# A nanobody on the helical face of SDH assembly factor 2

The surface this nanobody covers on SDH assembly factor 2, from Panagrolaimomorpha, is mostly helical and mixes hydrophobic side chains with polar and charged ones. All structures and binding effects here are inferred by computation, not observed in experiments.

Target sequence: MIAMQLRGVVNLTTKLAGRTFSAAGTAGRNNIEEQRSRLLYQSKKRGILENDIIIGGFAEKTLPFLNQEQLDAYDRIINGGHMEWDLFYYVSGKKAAPKDLQDCSVFQIMVQYANEKKQ

Starting nanobody: QVQLQESGGGLVQPGGSLRLSCAASGFTSDLYSMSWVRQAPGEGREWVSGIRLTDDATDYADSVKGRFTIARDNVKNTLYLLMDSLKSDDTAVYYCAKTLIGLDPSDLSDISSWGQGTQVTVSS

In silico complex, binder last:
């Protein structure tokens, strides 16, 4: 597994830099951390306040504990093309979610998180 | 819909030992922490110990460190609290509790489910 090239004339990717490479486990760990960081940012920047609070709050508390498969599932939930108001209604329980979301364990705990924050 | 049922409480002399059990059902994932919380007569509830189900990480209140051990059996879906060197101060109703992963199990307002409790009495 091959890491990103360094920059500058001596070290990395830019014009020409070679690549060298690198332990796969280290690169794999960096990829999951990059995914976590991206998902946290995207969760806090939803575009309606209700989702910034609920989805952003969920992500802040839970993303560090999700494994790769769970992070991929979360990614599909928040980036899967649902309109923001539909996603809010699914997570808050005001509208029945599509079956693939209902069967997803990460979506299930998002719903439970939203319910508990209302109480 | 997780259901929690405690057992194993009883009367024991100071210095004695006791094992509490919590039968848990209805888990659909490991995205939770489980805890023991106790309430002494006339007192508020006090978090005692917790285990995070994703990686079995454990933590303990200072008042019980070195004397109590939290453990679980995921085949039987059972949480245990092994209590050694019991003191009269340990007299309480002990509750099993569930918290969503990422929330603080020692913050009792974040607990989503409670058992009914089991009485532990330490008396000479």
């Amino acid at each position: 597994m091959i890491a990103m090239q360094l920059r500058g004339v001596v070290n990395l990717t830019t014009k020409l830099a070679g690549r060298t490479f690198s332990a796969a486990g280290t690169a794999g760990r960096n990829n999951i951390e990059e995914q976590r960081s991206r998902l946290l940012y995207q969760s806090k920047k939803r575009g309606i306040l209700e989702n910034d609070i609920i989805i952003g709050g969920f992500a802040e508390k839970t993303l560090p504990f999700l494994n790769q498969e769970q992070l991929d599932a979360y990614d599909r939930i928040i980036n899967g093309g649902h309109m923001e108001w539909d996603l809010f209604y699914y997570v808050s329980g005001k509208k029945a979610a599509p079956k693939d979301l209902q069967d997803c364990s990460v979506f299930q705990i998002m719903v439970q998180y939203a319910n508990e924050k209302k109480q | 819909q997780v259901q929690l049922q405690e057992s194993g409480g009883g009367l024991v002399q100071p210095g004695g030992s006791l094992r509490l059990s919590c039968a848990a059902s209805g888990f659909t994932s490991d995205l939770y922490s489980m805890s023991w919380v106790r309430q002494a007569p006339g007192e508020g509830r006090e978090w005692v110990s917790g285990i995070r189900l994703t990686d079995d990480a454990t933590d303990y209140a200072d008042s019980v460190k070195g004397r109590f051990t939290i453990a679980r059996d995921n085949v039987k879906n059972t949480l245990y609290l092994l209590m050694d060197s019991l003191k009269s101060d340990d007299t309480a109703v002990y509750y099993c509790a569930k918290t969503l992963i990422g929330l603080d199990p020692s913050d009792l307002s974040d607990i989503s489910s409670w058992g009914q409790g089991t009485q532990v009495t330490v008396s000479s």

Numbering runs sequentially along each chain, without an antibody scheme. Each design mutates the incumbent, the best binder so far, and is compared with it. Mutations always belong to the binder, whose binding loops are CDR1, CDR2 and CDR3.

## The hydrophobic patch and its rim

What does I101F, in CDR3, do to the starting nanobody?

Prediction: The mutation is strongly deleterious. Binder I101 rests against target F65, whereas the mutant has no reliably modelled binding position. Phenylalanine is also hydrophobic, so the likely difficulty is fitting its larger, rigid ring.

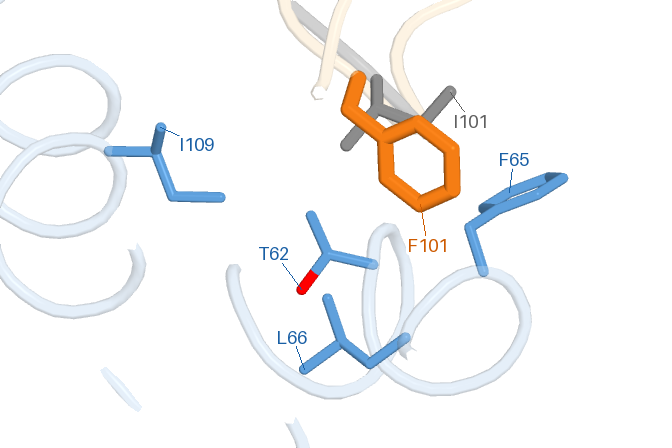
I101F on the earlier pose, with the old side chain gray, the new one orange, and target T62, F65, L66 and I109 blue. In every panel, a dashed line is a polar contact in that particular model; the text follows the consensus of the predictions, so the two can differ.

Does it matter if D110N removes a negative charge from CDR3?

Prediction: The change is neutral and is not kept. The binder shifts, but either side chain only grazes target E116, perhaps too lightly for removing the charge to pay.

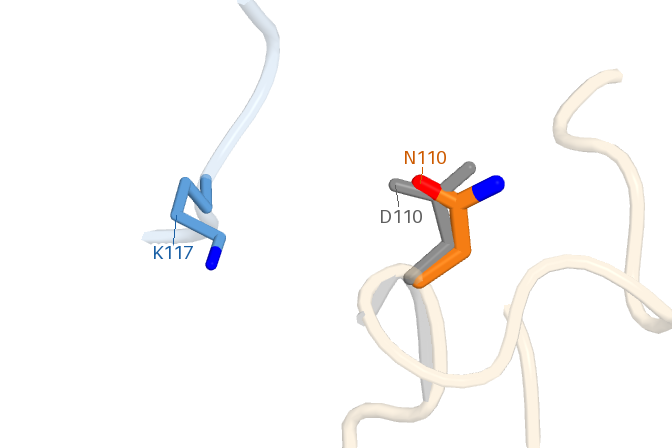
D110N beside target K117, with the old binder laid onto the new pose.

How does L31S, a small polar replacement in CDR1, fare?

Prediction: It is strongly deleterious. Binder L31 nestles against target L66, Q70 and I109, and with serine no convincing complex emerges. Serine probably cannot cover this largely nonpolar spot.

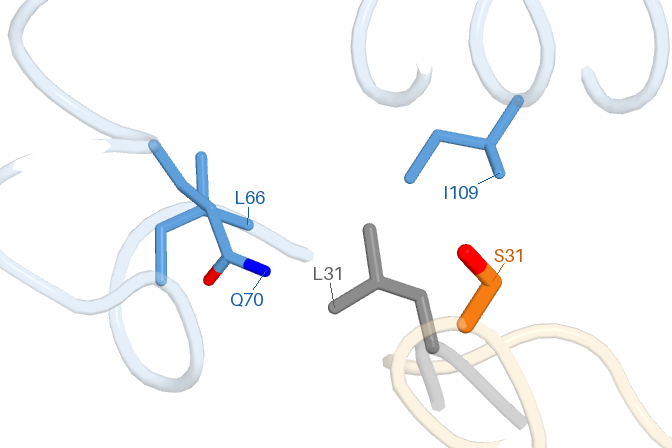
L31S on the earlier pose, with target L66, Q70 and I109.

And T54V, which trades a hydroxyl for a methyl in CDR2?

Prediction: This design is neutral, leaving the start as incumbent. Both residues merely brush target F65. The pose moves and binder Y32 meets target I109, without a net advantage.

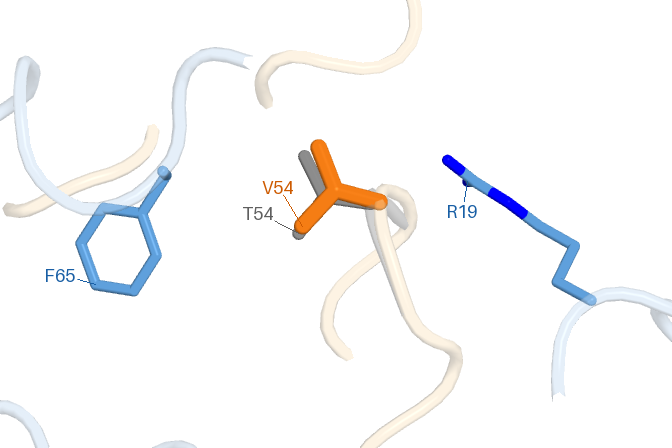
T54V in the new pose, with target R19 and F65.

## Around target E116 and F65

What happens when that mutation joins two in CDR3, as T54V/P105M/S112L?

Prediction: The combination is beneficial and becomes the incumbent. Binder V54 still skims target F65, and M105, like the proline it replaces, has no steady target contact. Binder L112 packs against target E116 but gives up serine's hydrogen bond.

As the pose shifts, binder Y32 gains packing against target Q112, binder L100 loses it with target Q112 and E116, and binder D110 approaches the similarly charged E116. These mixed changes single out no mutation for credit.

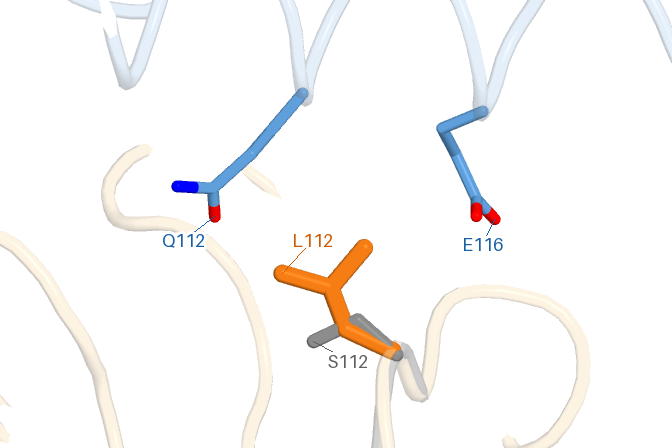
S112L in the new pose, with target Q112 and E116.

What follows from making CDR2 more hydrophobic with R52L?

Prediction: The effect is strongly deleterious. Binder R52 lies against target F65, while the leucine design cannot be placed with confidence. Arginine's long chain and flat charged group can both pack on an aromatic ring, and leucine may lack that reach or shape.

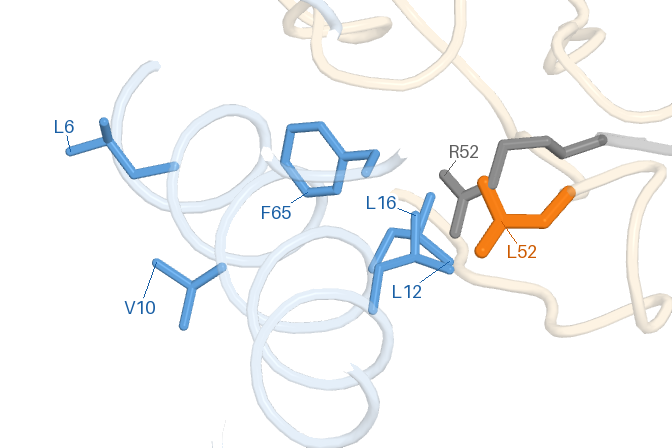
R52L with target L6, V10, L12, L16 and F65.

Suppose L112S restores the original serine in CDR3: what changes?

Prediction: The reversal is neutral, so the incumbent keeps leucine. Serine scarcely reaches target E116, but binder L100 regains target Q112, binder I101 picks up target T62, and binder D110 no longer sits close to E116. These changes may offset each other. The earlier gain thus seems to involve P105M, alone or with T54V, though the contacts do not explain how.

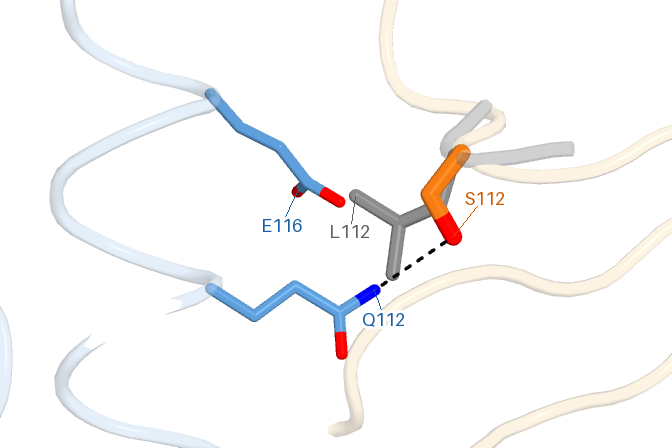
L112S with target Q112 and E116.

## CDR3 against the helices

How does CDR3 respond to G102E?

Prediction: This mutation is strongly deleterious. Binder G102 lightly touches target K61 and F65. Glutamate could in principle pair with that lysine, yet no dependable binding arrangement results. There may be no room for a side chain, or the loop may need glycine's backbone freedom.

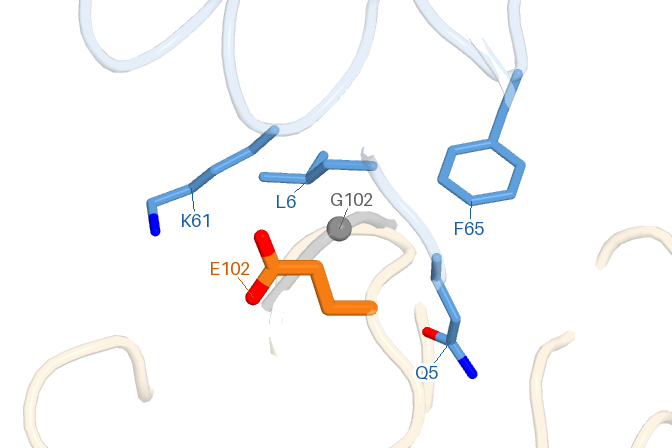
G102E with target Q5, L6, K61 and F65.

What about T28R/L100K/G102T, spanning CDR1 and CDR3?

Prediction: Together they are strongly deleterious. In the incumbent, binder T28 hydrogen-bonds to target Q108, binder L100 packs against target I109 and Y113, and binder G102 grazes target K61 and F65. The mutant's placement is uncertain. Burying lysine's charge or crowding the glycine site could be responsible, but neither is tested separately from T28R.

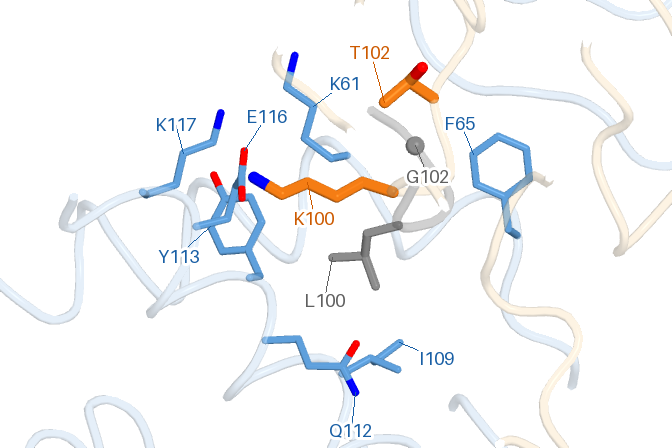
L100K/G102T on the earlier pose, with target K61, F65, I109 and Y113 among the residues drawn.

Does moving a side-chain branch in CDR3, through L100I, make a difference?

Prediction: It is beneficial, and the design takes over as incumbent. Binder I100 retains leucine's contacts with target I109 and Y113 and adds target Q112. Binder L31, Y32 and L103 also gain packing against target V106, I109 and Y113, respectively. Isoleucine branches closer to the backbone, which may seat both loops more snugly without adding bulk.

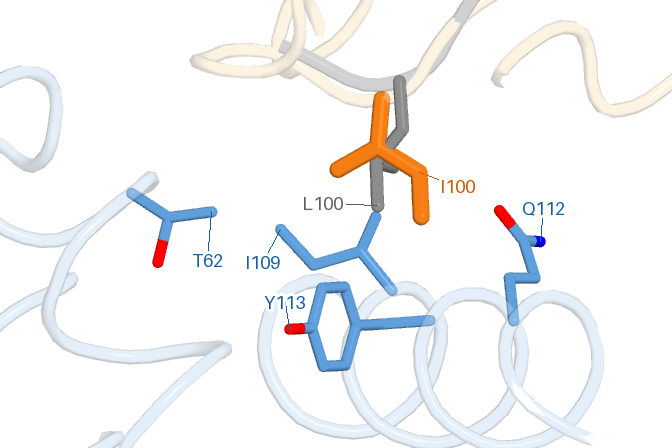
L100I with target T62, I109, Q112 and Y113.

With I100 in place, what does L112S do?

Prediction: This time it is deleterious, and leucine stays. Binder L112 now lies against both target Q112 and E116, whereas serine packs and hydrogen-bonds only with E116. Binder L31 also loses target V106, and binder I100 loses target I109. The hydrogen bond apparently cannot repay the lost packing, so a mutation's effect can depend on its neighbours.

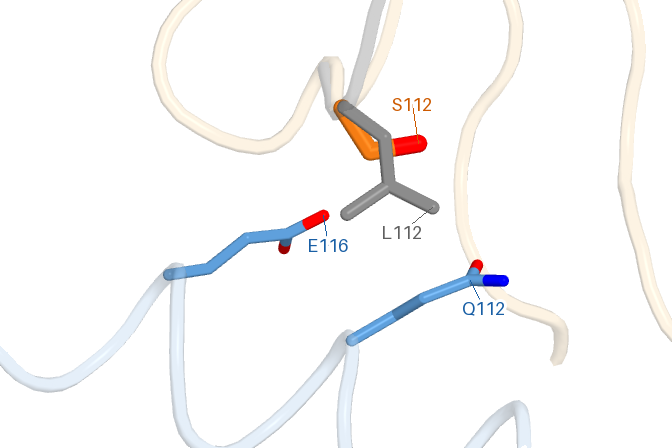
L112S alongside target Q112 and E116.

## CDR1 and the flanks of CDR3

What comes of placing a larger, nonpolar residue in CDR1 with S29L?

Prediction: The result is beneficial, giving a new incumbent. Binder S29 just brushes target S105, and L29 makes no lasting target contact. Elsewhere, binder D30 gains a hydrogen bond to target Q70 and binder D110 packs against target E116, while binder L31 lets go of target Q70 and V106. The benefit is presumably indirect, perhaps through the shape of CDR1.

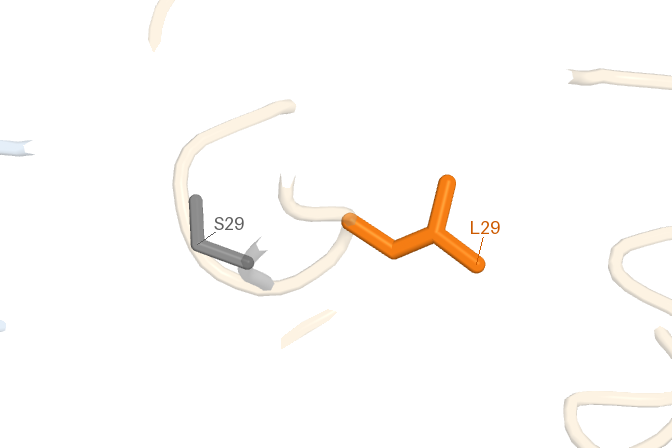
S29L in the new pose, with no target residue near enough to draw.

How does T28V/L103F/D110R, again spanning CDR1 and CDR3, compare?

Prediction: The set is strongly deleterious. In the incumbent, binder T28 grazes target S105 and binder L103 rests on target K61 and Y113. Binder D110, though close to the negative target E116, forms a salt bridge with target K117. The mutant yields no trustworthy pose. Arginine could turn that bridge into repulsion, but the other mutations may share the blame.

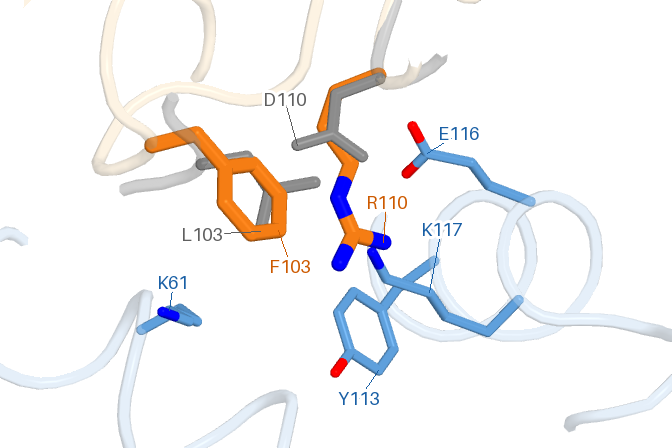
L103F/D110R on the earlier pose, with target K61, Y113, E116 and K117.

What does L103F do by itself?

Prediction: Alone it is deleterious, though less so than the triple. Binder F103 keeps leucine's partners, target K61 and Y113, while packing on target E116 passes from binder D110 to L112. The contacts do not clearly explain the decline, although the ring may fit less well.

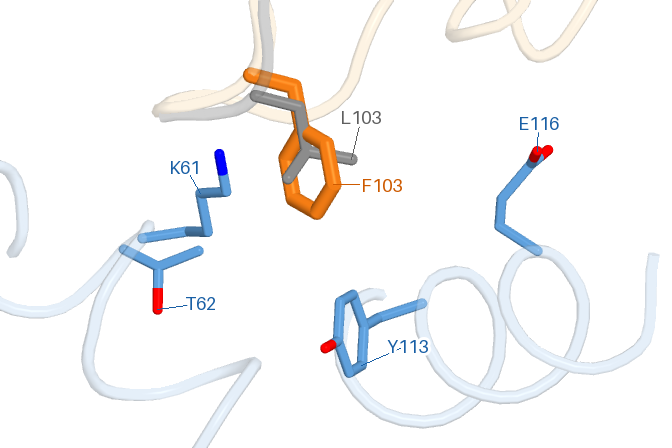
L103F with target K61, T62, Y113 and E116.

What if Y32M exchanges a ring in CDR1 for a flexible chain?

Prediction: The exchange is strongly deleterious. Binder Y32 packs against target I109 and Q112 and hydrogen-bonds to the latter, while methionine hardly meets either. In the shifted pose, binder R52 leaves target F65, binder I100 trades target Q112 for F58, and binder D110 parts from target E116. Tyrosine's ring and hydrogen bond plausibly help position the whole interface.

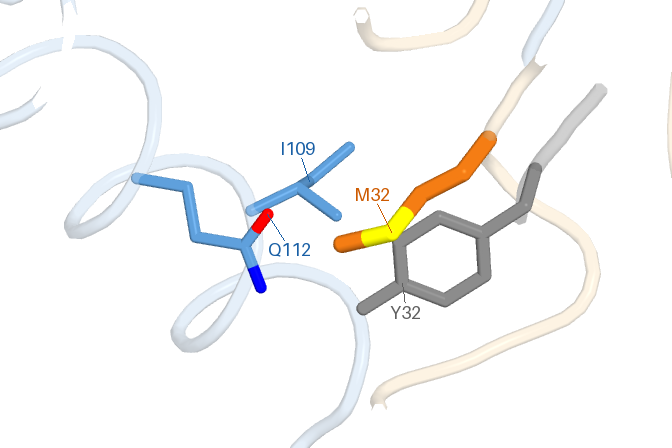
Y32M in the new pose, with target I109 and Q112.

## The whole interface

The best design carries S29L/T54V/L100I/P105M/S112L. Together these mutations are predicted to be strongly beneficial relative to the start, and the interface is modelled with confidence.

Its sequence: QVQLQESGGGLVQPGGSLRLSCAASGFTLDLYSMSWVRQAPGEGREWVSGIRLVDDATDYADSVKGRFTIARDNVKNTLYLLMDSLKSDDTAVYYCAKTIIGLDMSDLSDILSWGQGTQVTVSS

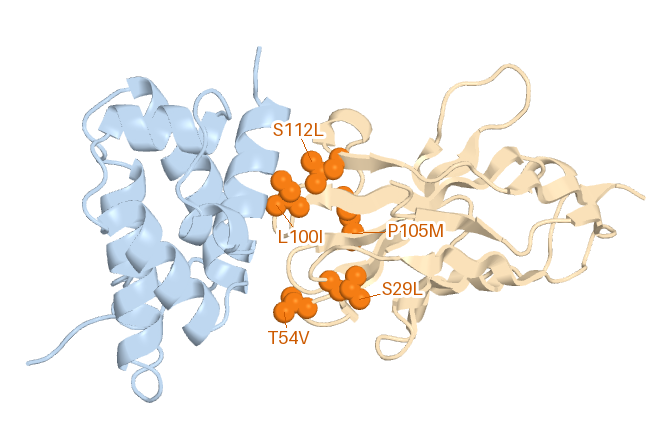
The final complex, with the target pale blue, the binder pale orange and side chains that differ from the start as orange spheres.

The predictions favor closely fitted packing around target F65, I109 and Y113. On the binder, that means aliphatic side chains at L31, I100, I101 and L103, a long arginine at 52 against target F65, and a tyrosine at 32 that both packs and hydrogen-bonds with target Q112. At the rim, binder D30 and D110 supply polar partners for target Q70 and K117, and leucine is preferred to serine at binder position 112 once I100 is present. Binder L29, and possibly M105, appear to help indirectly.

The predictions disfavor phenylalanine at binder positions 101 and 103, serine at 31, methionine at 32, leucine at 52 and glutamate in place of G102. Positive charge at binder positions 100 and 110 is also suspect, though tested only alongside other mutations. On this modelled surface, side-chain shape appears to matter more than added bulk.